User: A loop methionine, just past a cysteine and a proline, marks the site on this target, the Kazal type 4 serine peptidase inhibitor from ray-finned fishes (Actinopterygii).

Target: MSTGVLLFGLLLLLTSGAEGSYGSTRTPVCAELAEILACPMNLAPVCGSDGNTYANECLLCVERLRTKSEILITRDGGC

Starting minibinder: NFKKLRLAKLIAEQHKKMAAYYMEQLPPKEAEKIIATAARTMKGIMEDIANEEDVSEEEKKEIEKVIKEFDEFNKKVFEELAARN

Structure prediction before any mutation:
């Protein structure tokens, strides 16, 4: 057993944050604001698994709620 | 009293403000993608509202007018963005 192997494995898990670089998929965090259609207008684009570019995650959540679709975020930034 | 019509009008007005802001902040092609996605989502919501069981035919017709004007607005936005190309 080796402490270096465990730390290397943890570093690989942490650098799995580069999943965004490889198109890793994450579940959006849908706040109550999307439920009441009160999304902010901020530009923080995300690419949805439906192929659409959303201005921000809140707007993606609105579409999820409306369509009851499992739209995920495939990367930060537009498609 | 047409509460659903008022909601549809608020949705359309919020979209217009959002579209104007994105047209100012983004290159035309990026603005087009984002505004097109938002337009489809908002139109879907207004259509769902118009088809709710507790909406009278009179209120539905008024909501459908809002949707038609919404489509015309977005057409003009996309023509403007294409012209900036």
């Amino acid at each position: 057993m080796s402490t270096g192997v465990l730390l290397f494995g943890l570093l690989l898990l942490l650098t799995s944050g580069a999943e965004g670089s490889y198109g890793s998929t994450r579940t959006p965090v849908c706040a109550e604001l999307a439920e009441i259609l009160a999304c902010p207008m901020n530009l923080a684009p995300v690419c949805g698994s439906d192929g659409n570019t959303y201005a921000n995650e809140c707007l993606l959540c609105v579409e999820r709620l409306r369509t009851k679709s499992e739209i995920l975020i495939t990367r930060d930034g537009g498609c | 009293n047409f509460k659903k019509l008022r909601l549809a009008k608020l949705i359309a007005e919020q979209h217009k403000k959002m579209a104007a802001y994105y047209m100012e902040q983004l290159p035309p092609k990026e603005a087009e993608k984002i505004i097109a996605t938002a337009a489809r989502t908002m139109k879907g919501i207004m259509e769902d509202i118009a088809n709710e069981e507790d909406v009278s035919e009179e209120e539905k017709k008024e909501i459908e007018k809002v949707i038609k004007e919404f489509d015309e607005f977005n057409k003009k936005v996309f023509e403007e963005l294409a012209a900036r190309n």

How do they meet?

Model: The binder's first helix lies against target loop residues Leu37, Met41 and Leu43. Its second crosses the target's strand at Asn52 to Tyr54 and helix at Val62, Glu63 and Arg66. All structures and binding effects here are inferred by computation, not observed. Each step mutates the template, the best binder so far, and is judged against it.

User: What comes of Met18 to Phe, Tyr22 to Phe, Gln25 to Ile and Lys33 to Ile?

Model: Met18 touches target Met41, and Gln25 target Leu43. Tyr22 and Lys33 hydrogen-bond to the target backbone at Met41 and Cys79, respectively. The modelled interface deteriorates sharply. Phe18 adds target Ala55 and Leu59, but both hydrogen bonds vanish and Ile25 loses contact. Those losses may outweigh the added nonpolar packing.

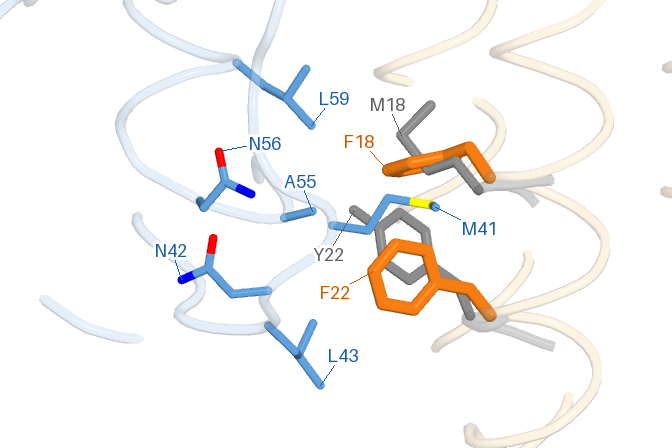
Tyr22 to Phe and Met18 to Phe near target Met41 and Leu43, with old side chains gray, new ones orange and target residues blue. Dashes in these pictures mark polar contacts in a single prediction; some don't hold up in repeat predictions, and the text doesn't count them.

User: And Gln14 to Arg, Lys17 to Gln, Tyr22 to Arg and Thr41 to Phe?

Model: Gln14 has no steady partner, Lys17 grazes target Met41, and Tyr22 rests against target Leu43 and Ala55. Thr41 touches target Val62 and hydrogen-bonds to Glu63. The modelled interface deteriorates severely, leaving no reliable placement of the binder. No single mutation can be blamed.

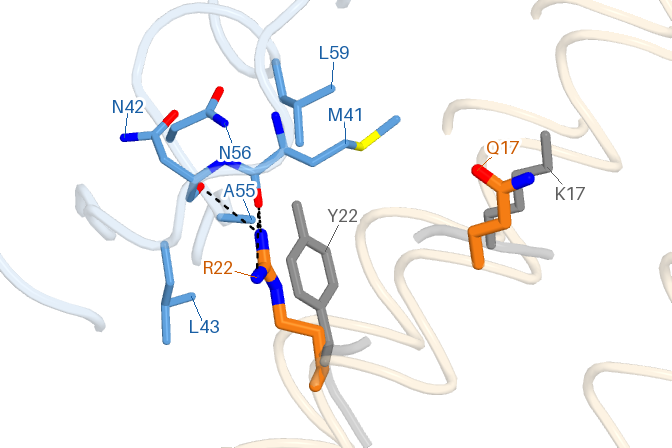
Tyr22 to Arg and Lys17 to Gln near target Met41, Leu43 and Ala55.

User: What about Thr41 to Tyr alone?

Model: This replaces the threonine beside target Val62 and Glu63, and the modelled interface deteriorates greatly. No dependable docking emerges, perhaps because the ring is too large to fit against the target helix.

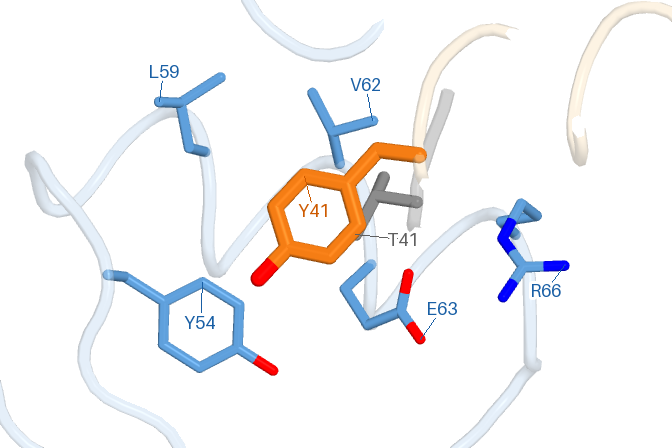
Thr41 to Tyr near target Tyr54, Val62 and Glu63.

User: How does Gly44 to Ser fare?

Model: Gly44 only brushes target Arg66. With serine, the modelled interface deteriorates. Ser44 leans on that arginine, but binder Thr37 loses its packing with target Thr53, and binder Thr41 with target Val62. Even a small side chain may nudge the second helix away.

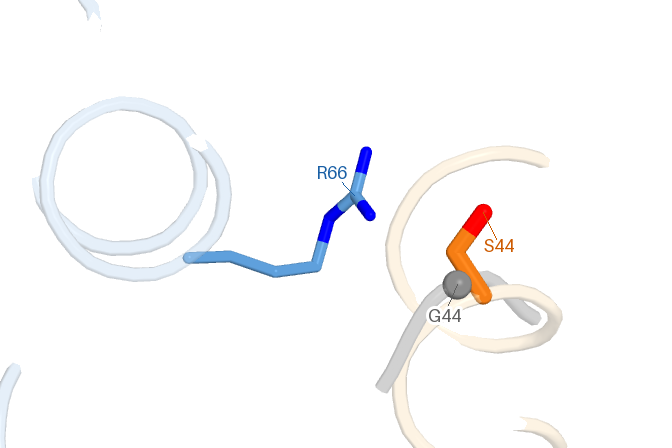
Gly44 to Ser beside target Arg66.

User: And Gly44 to Lys?

Model: From the same glancing contact with target Arg66, the modelled interface deteriorates sharply. The same packing is lost as with serine, and lysine puts a positive charge beside the arginine, probably adding repulsion to crowding.

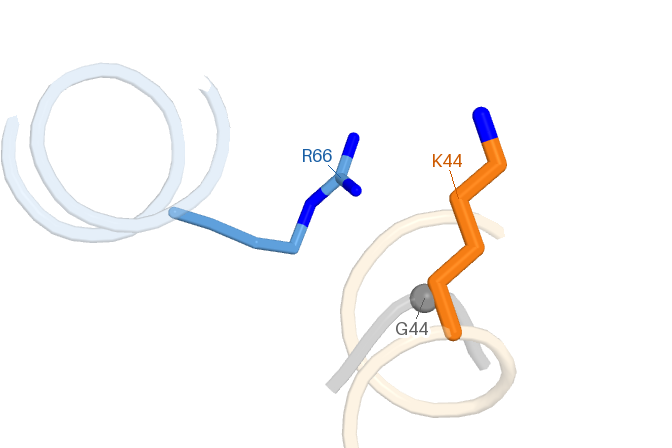
Gly44 to Lys beside target Arg66.

User: What follows from Arg6 to Lys, Gln25 to Lys, Ile34 to Leu and Gly44 to His?

Model: Arg6 has no steady contact. On the target, Gln25 meets Leu43, Ile34 meets Thr53 and Ala55, and Gly44 skims Arg66. The modelled interface deteriorates greatly, and the binder's placement becomes uncertain. Crowding at position 44 would fit the previous steps, but is not isolated here.

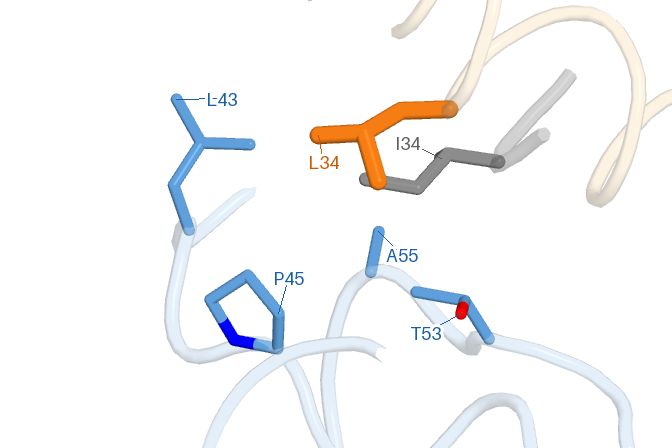
Ile34 to Leu near target Leu43, Pro45, Thr53 and Ala55.

User: What does Thr41 to Lys do?

Model: Thr41 hydrogen-bonds to target Glu63, next to Val62. The modelled interface deteriorates severely, with no trustworthy arrangement, although lysine could in principle pair with glutamate. Together with the tyrosine result, this suggests the position needs a compact side chain.

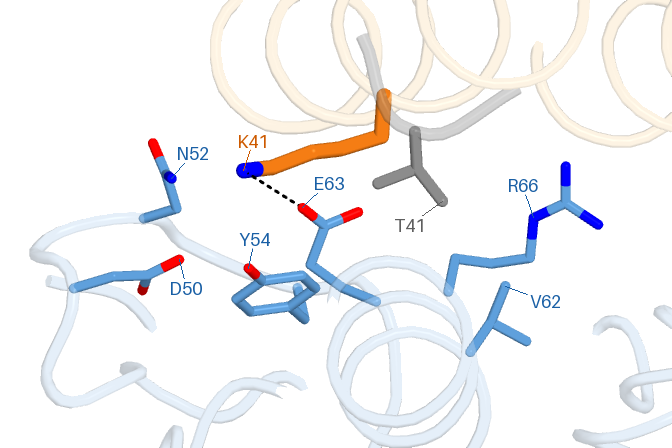
Thr41 to Lys near target Tyr54, Val62, Glu63 and Arg66.

User: And Thr37 to Leu?

Model: Thr37 lies across target Asn52, Thr53 and Tyr54, hydrogen-bonding to the Thr53 backbone. The modelled interface deteriorates steeply. Leucine still reaches Asn52 and Tyr54 but loses Thr53. The strand's backbone probably needs the polar partner that threonine's hydroxyl supplies.

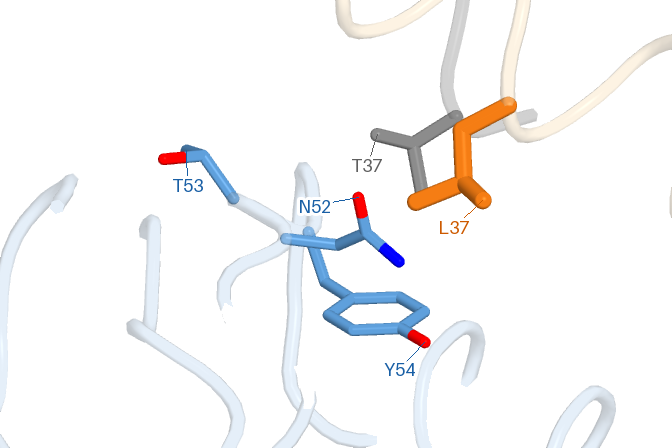
Thr37 to Leu against target Asn52, Thr53 and Tyr54.

User: How about Tyr22 to Trp?

Model: Tyr22 bonds to the target's Met41 backbone and touches its Leu43 and Ala55. The modelled interface improves, and this becomes the template. Trp22 keeps those contacts and adds target Leu59, so the larger ring likely covers more nonpolar surface while still donating a hydrogen bond. Elsewhere, binder Lys33 gains target Thr53, and binder Tyr21 loses target Leu43.

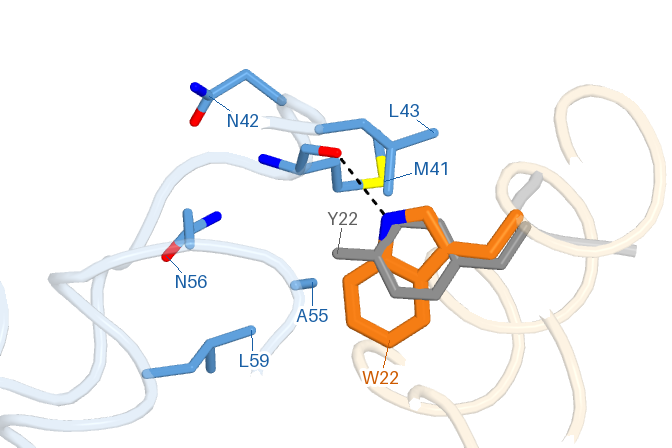
Tyr22 to Trp near target Met41, Leu43, Ala55 and Leu59.

User: What happens with Met18 to Arg?

Model: Met18 rests against target Met41. With arginine the modelled interface improves, so the mutation is carried forward. Arg18 touches the same methionine, while binder Lys33 loses target Thr53. These contacts don't explain the gain.

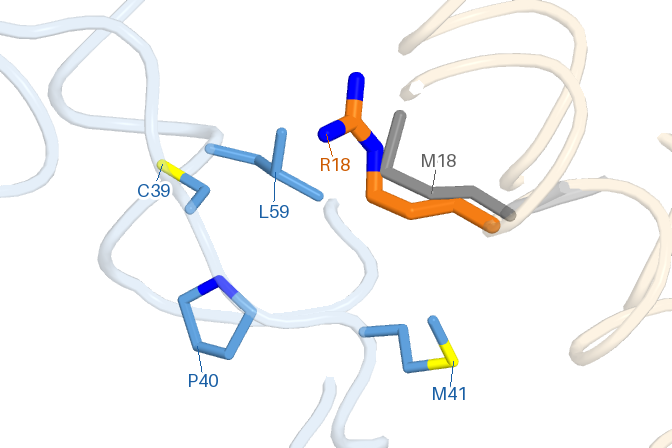
Met18 to Arg near target Cys39, Pro40 and Met41.

User: And Lys17 to His, Tyr21 to Pro, Leu26 to Val and Ile45 to Leu?

Model: Lys17 grazes target Met41, which Tyr21 contacts more fully. Leu26, in a loop, meets target Leu43, and Ile45 meets target Leu37 and Arg66. The modelled interface deteriorates. Pro21 loses contact and Val26 nearly does, though Leu45 adds target Val62 and new polar contacts form elsewhere. Proline may also disrupt the first helix.

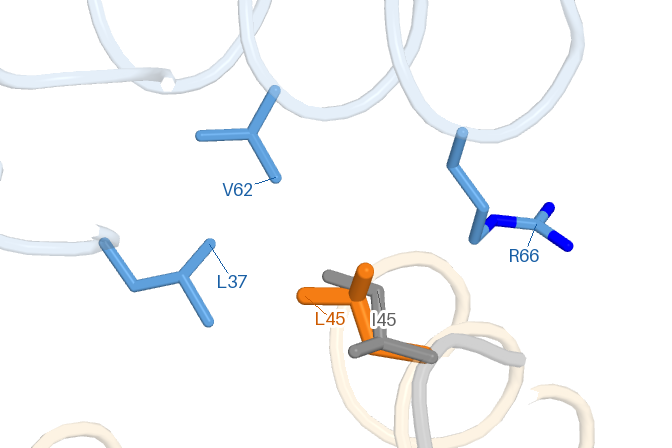
Ile45 to Leu near target Leu37, Val62 and Arg66.

User: What about Lys75 to Ala?

Model: Lys75, on the third helix, has no steady target contact. The modelled interface is essentially unchanged, presumably because alanine has none either. The template stays.

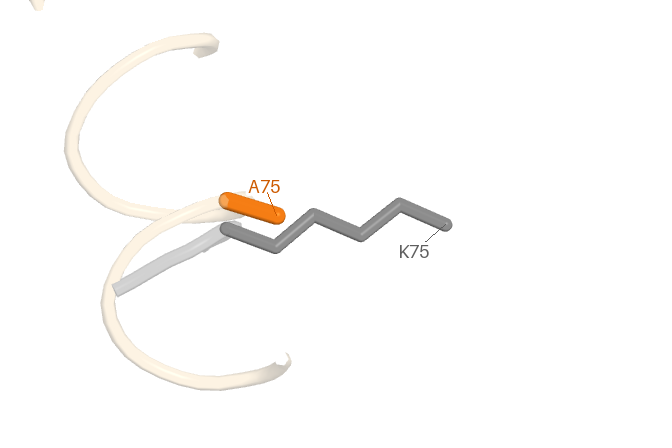
Lys75 to Ala, with no target residue near enough to draw.

User: How do Ile11 to Val, Tyr21 to Met, Ile34 to Val and Thr41 to Ile fare?

Model: Ile11 touches target Leu37, and Tyr21 target Met41. Ile34 meets target Pro45, Thr53 and Ala55, and Thr41 bonds to target Glu63. The modelled interface deteriorates. Met21 keeps its partner, Val11 loses contact and Val34 retains only Ala55. Ile41 reaches target Tyr54, Leu59 and Glu63 without the hydrogen bond, one plausible cost among several.

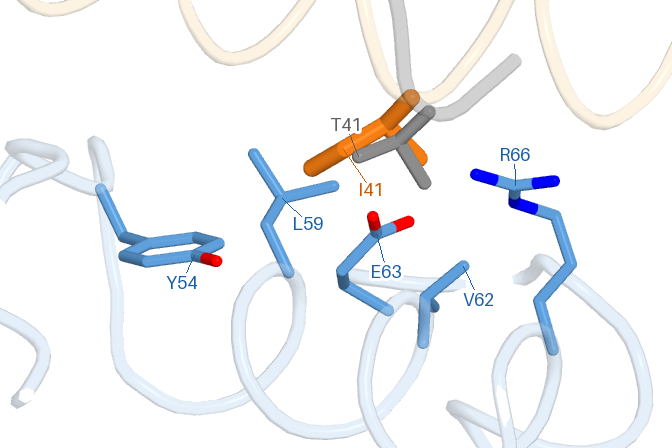
Thr41 to Ile near target Tyr54, Leu59, Val62 and Glu63.

User: And Lys9 to Arg, Lys17 to Gly, Ile34 to Val and Ile45 to Asn?

Model: Lys9 has no steady partner, and Lys17 skims target Met41. Ile34 touches target Pro45, Thr53 and Ala55, and Ile45 target Leu37 and Arg66. The modelled interface improves, and all four mutations enter the template. Val34 keeps only Ala55, while the other three match their predecessors' contacts. Binder Arg18 now hydrogen-bonds to the target's Cys39 backbone, and binder Asp48 forms a salt bridge with target Arg66. These may help, but both also appeared in the step containing Pro21, so they don't guarantee a gain.

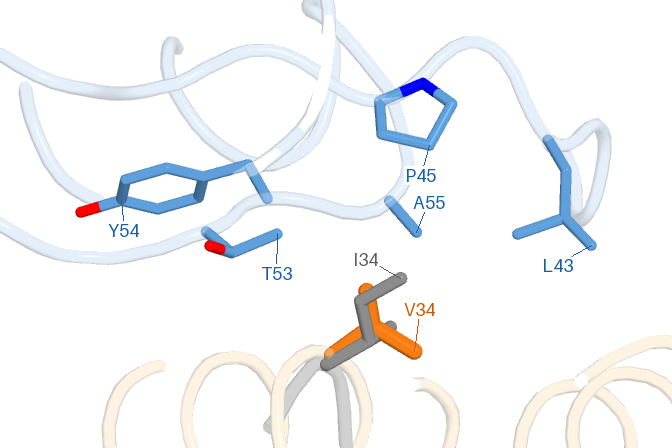
Ile34 to Val near target Pro45, Thr53 and Ala55.

User: What does Ile11 to Val do alone?

Model: Ile11 lies against target Leu37. The modelled interface holds about level, and the template is kept. Valine maintains the contact here, so a shorter branched side chain seems sufficient.

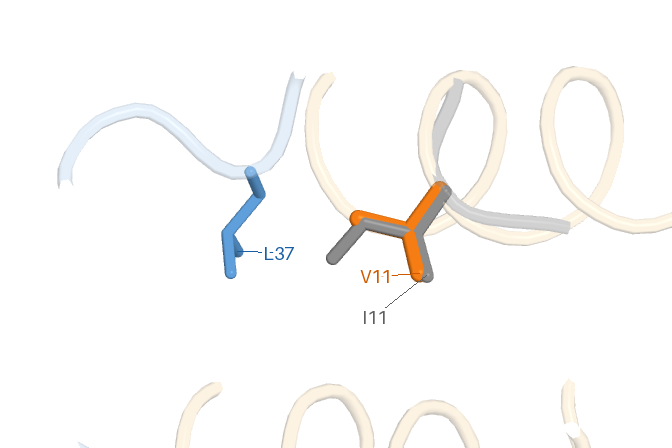
Ile11 to Val beside target Leu37.

User: And Gln14 to Lys?

Model: Gln14 now brushes target Leu37 and Ala38. Little changes in the modelled interface, and glutamine stays. Lysine grazes only Leu37, suggesting a peripheral position.

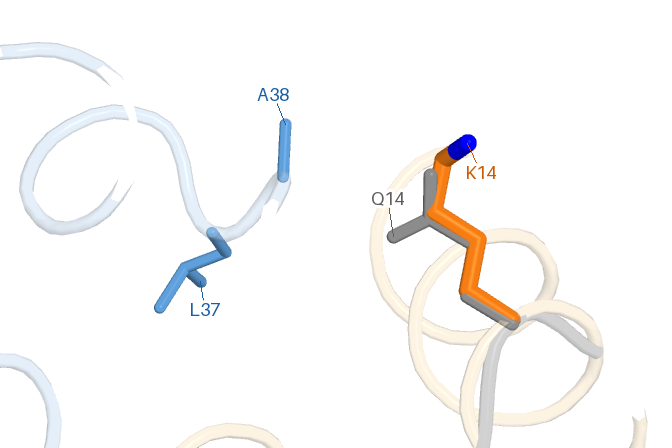
Gln14 to Lys near target Leu37 and Ala38.

User: What about Gly17 to Arg?

Model: Gly17 hardly reaches target Met41. The modelled interface is much the same, so glycine remains. Arginine makes equally faint contact, which probably explains the tolerance.

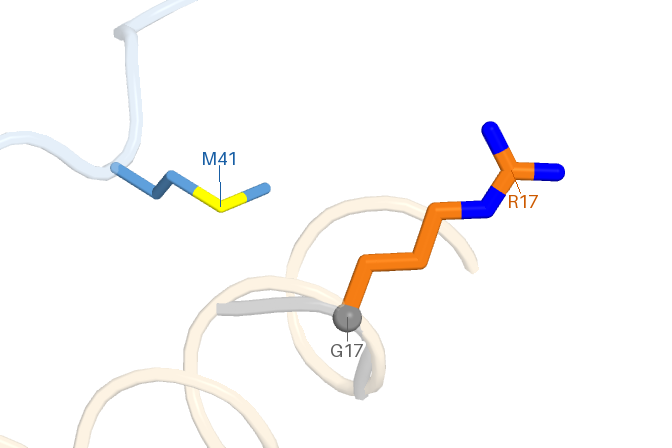
Gly17 to Arg near target Met41.

User: How does Asn45 to Val fare?

Model: Asn45 sits against target Leu37 and Arg66. The modelled interface neither improves nor deteriorates appreciably, and the template stands. Valine keeps both contacts, so asparagine's polarity appears dispensable.

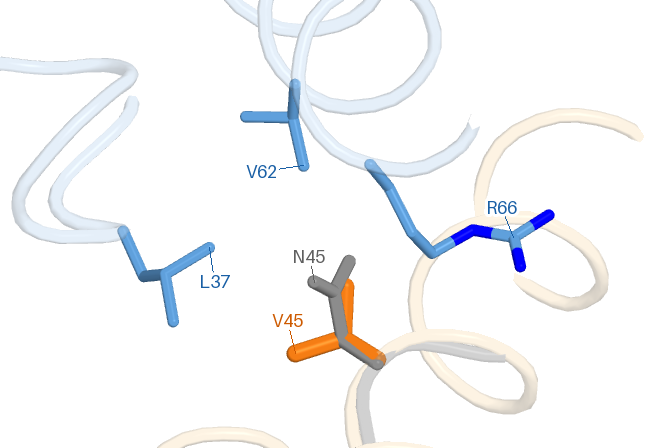
Asn45 to Val near target Leu37, Val62 and Arg66.

User: Which design comes out best overall?

Model: The best is the current template: NFKKLRLARLIAEQHKGRAAYWMEQLPPKEAEKVIATAARTMKGNMEDIANEEDVSEEEKKEIEKVIKEFDEFNKKVFEELAARN

It carries Lys9 to Arg, Lys17 to Gly, Met18 to Arg, Tyr22 to Trp, Ile34 to Val and Ile45 to Asn. Its modelled interface improves greatly on the starting one and is predicted with confidence.

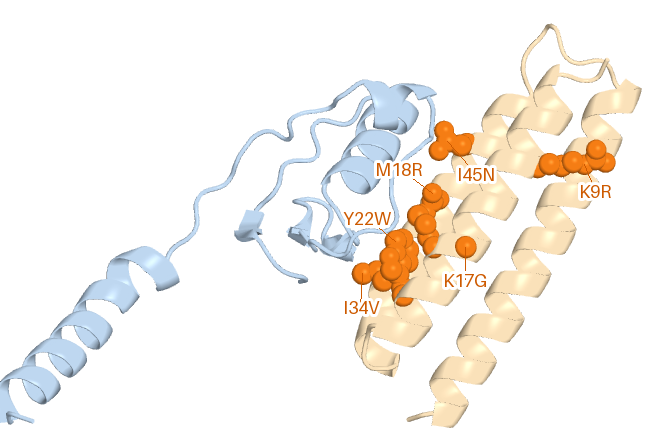
The final complex, with the target pale blue, the binder pale orange and side chains that differ from the start as orange spheres.

User: What does this target want from a binder?

Model: On the first helix, the predictions favor an aromatic hydrogen-bond donor at position 22, with tryptophan bonding to the target's Met41 backbone and covering its Leu43, Ala55 and Leu59. They prefer arginine to methionine at 18, beside target Cys39 and Met41. Binder Tyr21, Gln25 and Leu26 complete the packing around that loop.

On the second helix, they favor small hydroxyl-bearing side chains, with Thr37 bonding to the target's Thr53 backbone and Thr41 to its Glu63, and glycine at 44. Binder Arg40 and Asp48 add polar links to target Asn52 and Arg66, respectively. Binder positions 11, 14, 17, 45 and 75 tolerate the single mutations tried.

The predictions argue against long or bulky side chains at binder position 41, leucine at 37, and a side chain at 44, especially a positive one beside target Arg66. Less certainly, since other mutations came with them, they disfavor proline within the first helix and losing the hydrogen bond at 22.